# Editing a minibinder against a Polyangiaceae general stress protein

A tryptophan stands out at this site on a general stress protein from Polyangiaceae. It belongs to a helical stretch rich in nonpolar side chains, with strands and loops nearby.

Target sequence: MAKDGNGHAAAMRKLRRLVKGIRVAMMTTTTEDGTLHSRPMATSEALDEDGALWFFTSAETEKVREINADHHVNVAYSDPENDRYVSITGMARVVRNKEKMQKLWSPMLRIWFPRGLDEPDIALLRVEVERAEYWDPSAGLLSAIVSRVRSAVTGNPGFPARHGRIDLRPEEETQRAA

Starting binder, 64 residues: MREFTDAEYAELRRQLLRLFQNGLPKNARDAYEYLRKNASDVISEISYDDFEEYVFAGGWSFFS

Co-folded model of the target and the binder:
Amino acid sequence: MAKDGNGHAAAMRKLRRLVKGIRVAMMTTTTEDGTLHSRPMATSEALDEDGALWFFTSAETEKVREINADHHVNVAYSDPENDRYVSITGMARVVRNKEKMQKLWSPMLRIWFPRGLDEPDIALLRVEVERAEYWDPSAGLLSAIVSRVRSAVTGNPGFPARHGRIDLRPEEETQRAA
Amino acid sequence: MREFTDAEYAELRRQLLRLFQNGLPKNARDAYEYLRKNASDVISEISYDDFEEYVFAGGWSFFS
């Protein structure tokens, strides 16, 4: 849980590091009939200071309608080349804040939004991250072998962590979910 | 990155549409290299990482 600032900040830094350099995630939403629907998403900002993910989108899409009906989402980052995977559980909301859009705006977005922020359908999705689960081979079997050899030479033990969990929920929610 | 003119964006958009309509390229890297070789100076001012994120993956992300 995020009972002290060091624990929460460390969890945030860990999650930020895990998704760094992974451009595209799969976002899963719940359809009207209760099934799951997924599509690729390009991350505009990964883990702002409040622990949120941000994505530009057209508001005139199925995912926006689905999110408005059910805010629960999963955002999954995959880096098969490095055998790294992150599953993020969170709550998504459509945001039309011009200030935030300007902050996240890249001129490159004009390729898809020719009128820039004047596009009538441009919007942001804000995903408040609640939990993440990860698989990271930097502490996996091969890393454990290298760390054991390094340990024998330096005396510094290696601690491979192939699978782990990160909890970024507010303290109130975390206490209730225990 | 400098701000591109409307004409520069239109040219880049046109070349991307041509590539996708023709069933090429197979991935973002091939598209980027093709455009750097055959396109205007605009693509040379775009890093591969920005291209992959905003141009290639962006179409899927923003509209699906």

All structures and binding outcomes here come from computation, and none has been measured.

The starting binder approaches with two helices. Helix 1 lies against target Pro107, Arg110 and Ile111. Helix 4 reaches target Arg23, the strand from Pro40 to Ala42, and the tryptophan, Trp112. Each step modifies the working design, meaning the best one so far.

## Step 1: E53D

E53D, in helix 4, leaves predicted binding about the same. Glu53 rests against target Arg23, and the shorter Asp53 adds a salt bridge to it. However, binder Asp49 loses its own bridge to that arginine, so one charge pair may simply replace another. The edit is not kept.

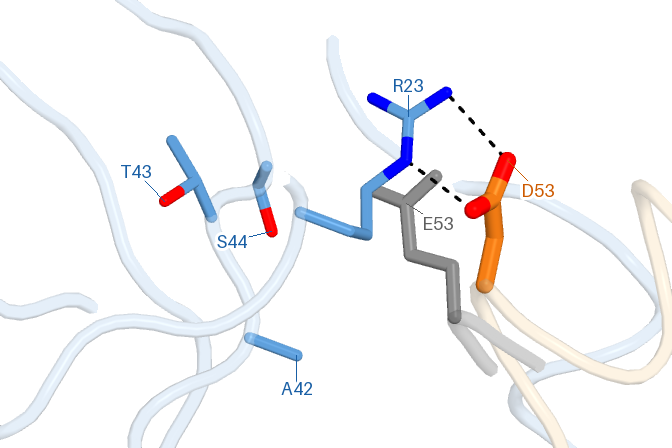
E53D near target Arg23, Ala42, Thr43 and Ser44, with the old side chain gray, the new one orange and target residues blue. Here and below, any dashes link polar atoms that lie close in one sampled model; some don't hold up in repeat predictions, and the text doesn't count them.

## Step 2: E52D

Shortening the neighboring acid with E52D also has little predicted effect. Asp52 gives up the contact that Glu52 makes with target Arg23, while binder Glu53 gains a salt bridge there. The clustered acids appear able to cover for one another. Glu52 stays.

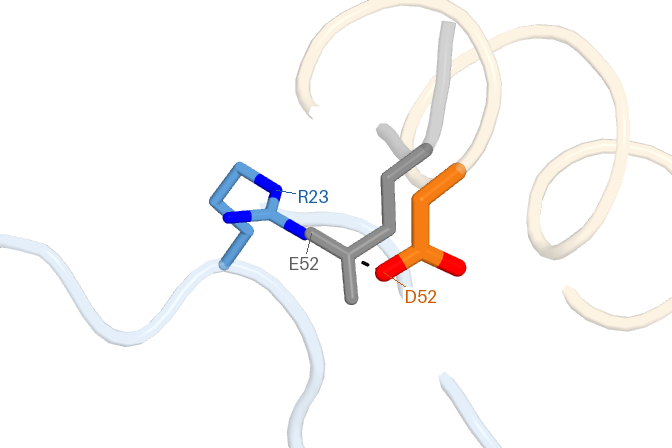
E52D beside target Arg23.

## Step 3: Y9K, L16I, E52R and Y54A

Together, Y9K, L16I, E52R and Y54A are predicted to diminish binding. In the working design, Tyr9 lies on target Pro107, Arg110 and Ile111, Tyr54 covers target Ser106, Met108 and Leu109, and Leu16 grazes target Ile111.

The variant cannot be placed reliably, so its contacts are unknown. Removing two rings could hurt, as could putting a positive charge near target Arg23, but the effects cannot be separated. All four edits are dropped.

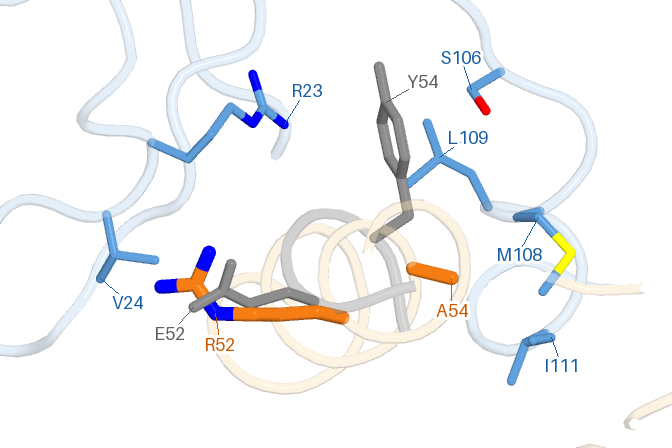
Y54A and E52R with target Arg23, Ser106, Met108 and Leu109.

## Step 4: Y9E

Y9E alone is predicted to diminish binding. This helix 1 edit removes both the ring and the hydroxyl that hydrogen-bonds to the backbone of target Pro107. No dependable pose emerges, but a charged glutamate is plausibly a poor partner for proline and isoleucine surfaces. Tyr9 remains.

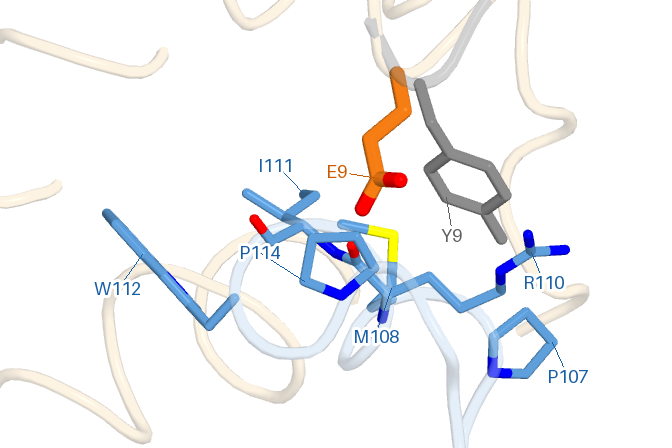
Y9E, overlaid on the working design's pose, near target Pro107, Arg110 and Ile111.

## Step 5: S61E

Near the end of helix 4, S61E is predicted to diminish binding. Ser61 nestles against target Met41 and Ala42 and hydrogen-bonds to the latter's backbone. The variant's placement is uncertain, though glutamate may be too long to sit so close to a strand, and its charged side chain cannot donate a hydrogen bond. The edit is set aside.

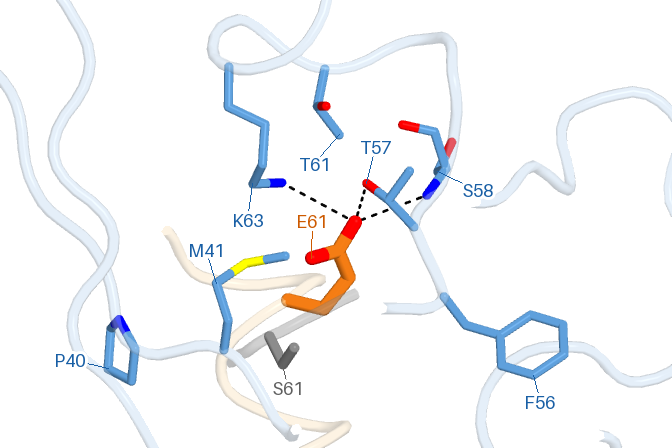
S61E among target Pro40, Met41, Phe56 and Lys63.

## Step 6: F63T

The prediction for F63T is diminished binding. Phe63, in helix 4, touches target Ser58, Trp112 and Phe113. Threonine, small and polar, probably covers those rings poorly, although there is no trustworthy pose to confirm this. The working design is unchanged.

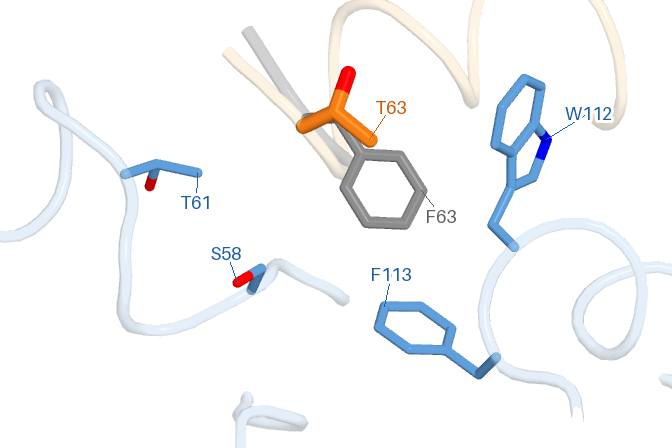
F63T with target Ser58, Trp112 and Phe113.

## Step 7: R13M, Y54K and S61E

Combining R13M, Y54K and S61E is predicted to diminish binding, and none is kept. Methionine cannot reproduce the hydrogen bonds from binder Arg13 to the backbone of target Arg110 and Ile111, and lysine replaces the ring lying on target Met108 and Leu109. The new contacts are unresolved. Since S61E is already unfavorable alone, this says little about its companions.

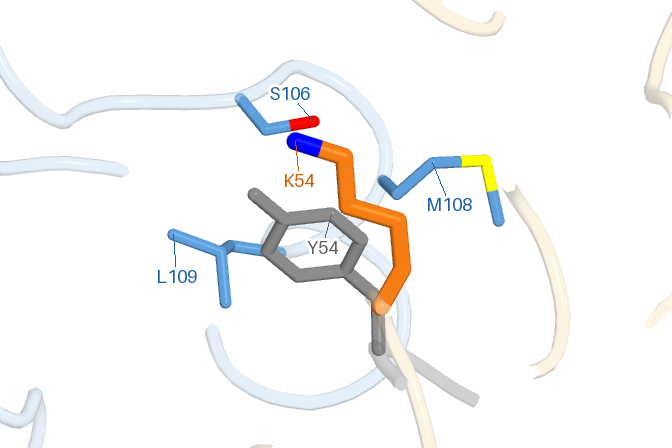
Y54K, overlaid on the working design's pose, beside target Ser106, Met108 and Leu109.

## Step 8: Y9F, E52K, Y54E and W60L

As a group, Y9F, E52K, Y54E and W60L are predicted to boost binding. Phe9 loses the hydrogen bond to target Pro107 but keeps a ring on Arg110 and Ile111 and reaches Met108. Lys52 leaves target Arg23. Glu54 hydrogen-bonds to target Ser106 and still touches Met108, while Leu60 takes over the contact with target Pro40.

Elsewhere, binder Phe4 and Leu16 settle onto target Met108 and Ile111 respectively, and binder Ile46 eases away from Met108. Better nonpolar packing may explain the gain, but no single edit can take credit. All four enter the working design.

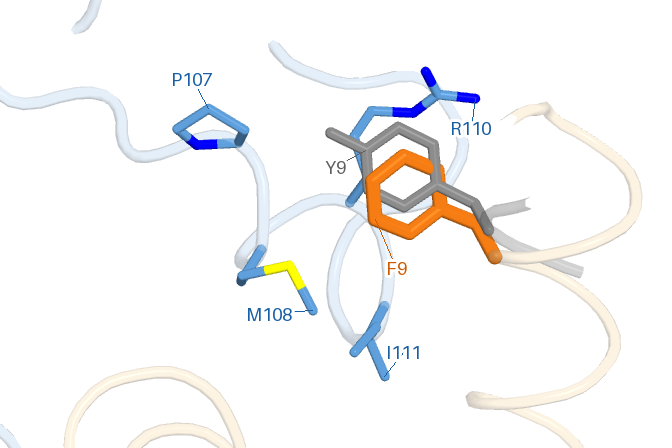
Y9F with target Pro107, Met108, Arg110 and Ile111.

## Step 9: I46S

The loop edit I46S is predicted to diminish binding sharply. Ile46 now only brushes target Met108, and the variant has no reliable placement, so contacts do not explain a loss this large. Perhaps the isoleucine supports the binder's own fold. It is retained.

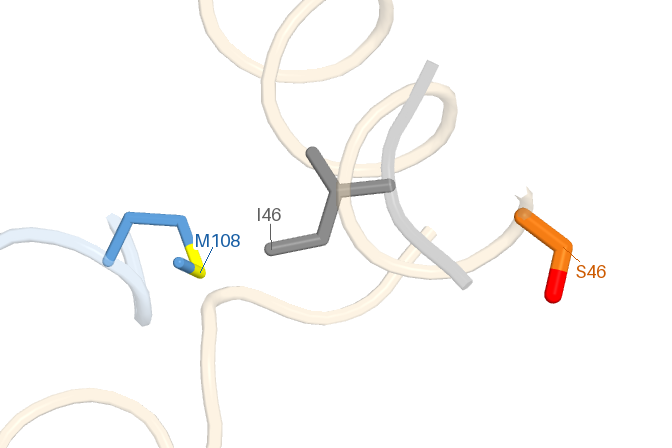
I46S, overlaid on the working design's pose, near target Met108.

## Step 10: G59A

Adding a methyl group through G59A is predicted to boost binding. Gly59 hardly reaches target Trp112, whereas Ala59 rests against it. Binder Phe62 also gains contact with target Phe56 and Leu109, although some contacts fade, including binder Val55's backbone hydrogen bond to target Trp112. Alanine favors helices more than glycine does, so it may both fill space and steady helix 4. The edit is carried forward.

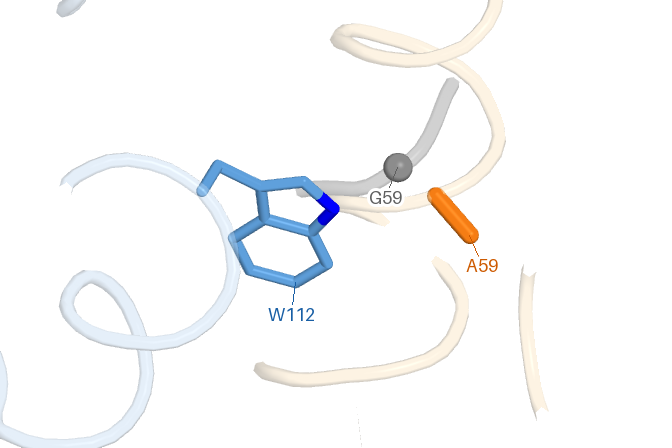
G59A beside target Trp112.

## Step 11: P25A, E53N and G58L

P25A, E53N and G58L together are predicted to diminish binding greatly. Binder loop position 25 has no lasting target contact before or after, and Asn53 preserves a backbone hydrogen bond to target Arg23. Gly58 skims target Trp112, while Leu58 reaches target Leu109.

Meanwhile, binder Phe62 loses its hold on target Phe56, Leu109 and Phe113. That may account for the drop, whichever edit causes it. The set is discarded.

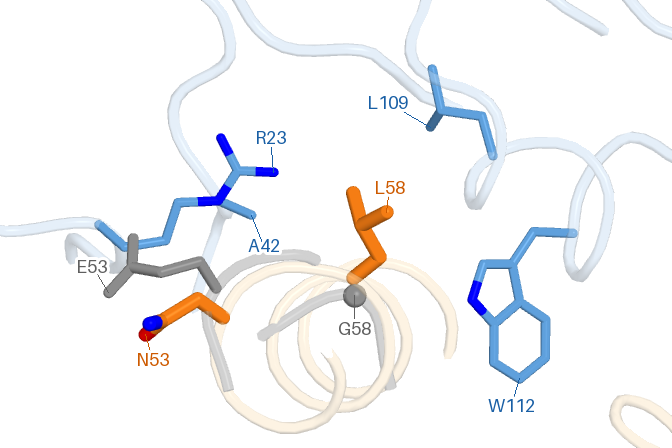
G58L and E53N with target Arg23, Ala42, Leu109 and Trp112.

## Step 12: F9V, E54V, V55G and F62N

With F9V, E54V, V55G and F62N, predicted binding diminishes steeply. These edits remove the Phe9 ring, Glu54's polar links to target Arg23 and Ser106, and Val55's side chain on target Met108 and Ile111. They also put a polar amide where Phe62 meets target Phe56, Leu109, Trp112 and Phe113. Any of these could matter, and the variant yields no credible pose. None is adopted.

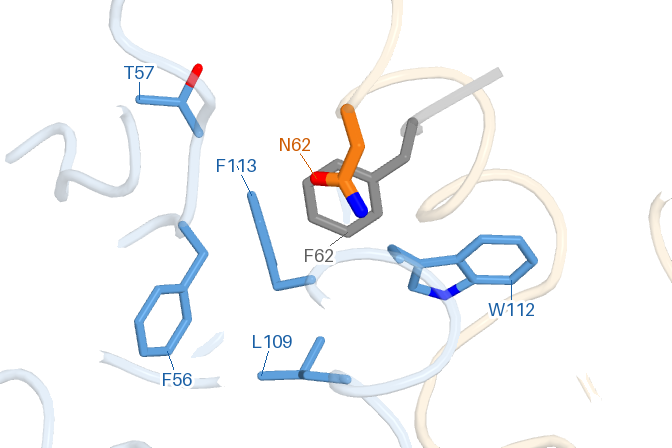
F62N among target Phe56, Leu109, Trp112 and Phe113.

## Step 13: F63L

F63L is predicted to boost binding and joins the working design. Both side chains lie against target Trp112, so the contacts do not explain the gain. Read alongside F63T, tried on an earlier design, it suggests that this position needs nonpolar bulk but not necessarily a ring.

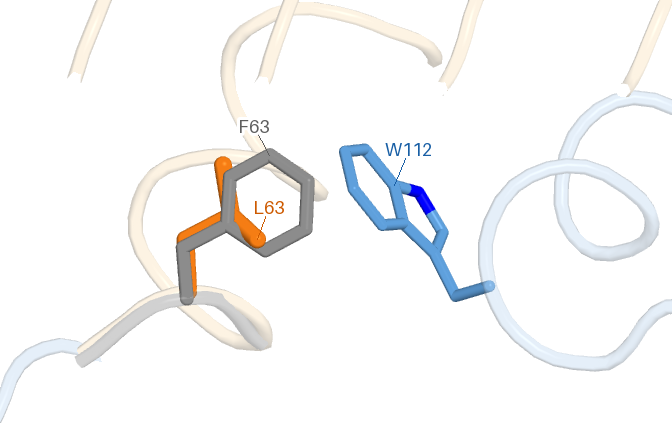
F63L beside target Trp112.

## Step 14: E53N, G58L and S61T

The trio E53N, G58L and S61T is predicted to boost binding and is kept. Asn53 retains the backbone hydrogen bond to target Arg23, and Leu58 adds contact with target Met108 and Leu109. Thr61, like serine, has a hydroxyl and hydrogen-bonds to the backbone of target Ala42. Binder Phe62 holds its contacts and adds target Thr57, though binder Val55 and Ala59 leave target Ile111 and Trp112 respectively.

E53N and G58L also appear in step 11. The reversal could reflect keeping binder Pro25, adding Thr61 or having Leu63 in place.

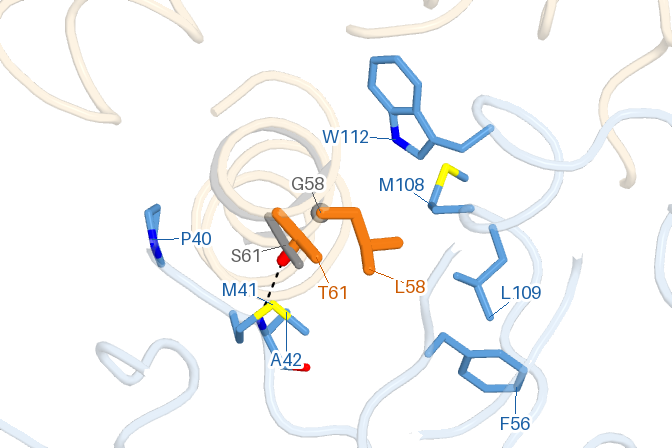
S61T and G58L with target Met41, Ala42, Met108 and Leu109.

## Step 15: L24I

L24I leaves predicted binding essentially unchanged. Neither side chain at this loop position makes lasting contact with the target, and their chemistry is similar. Leu24 stays.

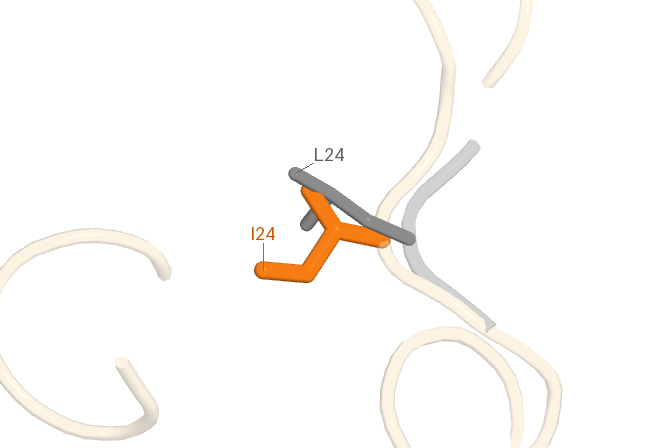
L24I, with no target residue near enough to draw.

## The resulting design

The best design comes from step 14 and is predicted to bind far better than the start, with a confidently modelled interface. It carries Y9F, E52K, E53N, Y54E, G58L, G59A, W60L, S61T and F63L.

Final sequence: MREFTDAEFAELRRQLLRLFQNGLPKNARDAYEYLRKNASDVISEISYDDFKNEVFALALTFLS

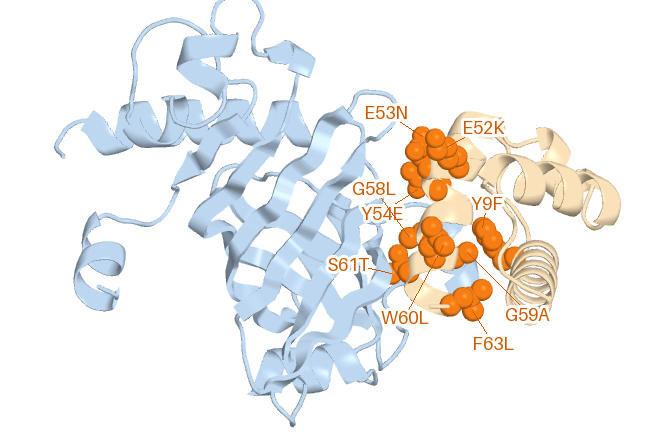
The final complex, with the target pale blue, the binder pale orange and side chains that differ from the start as orange spheres.

## What this target wants

The predictions favor nonpolar coverage of the target from Pro107 to Phe113. Binder helix 1 supplies an aromatic ring at position 9, supported by Leu12 and Leu16. Helix 4 supplies Val55, Leu58, Leu63 and the broadly engaged Phe62, with Leu60 on target Val24 and Pro40. Single edits support alanine over glycine at binder position 59 and leucine at 63; the other gains come only in groups.

The favored polar residues have specific partners: binder Asp6 with target Arg110, binder Glu54 with target Arg23 and Ser106, and a small hydroxyl side chain at binder position 61 with the backbone of target Ala42.

On the binder, the predictions argue against glutamate at 9 or 61, small polar replacements at 46 or 63, and combinations that pull Phe62 away from its nonpolar partners.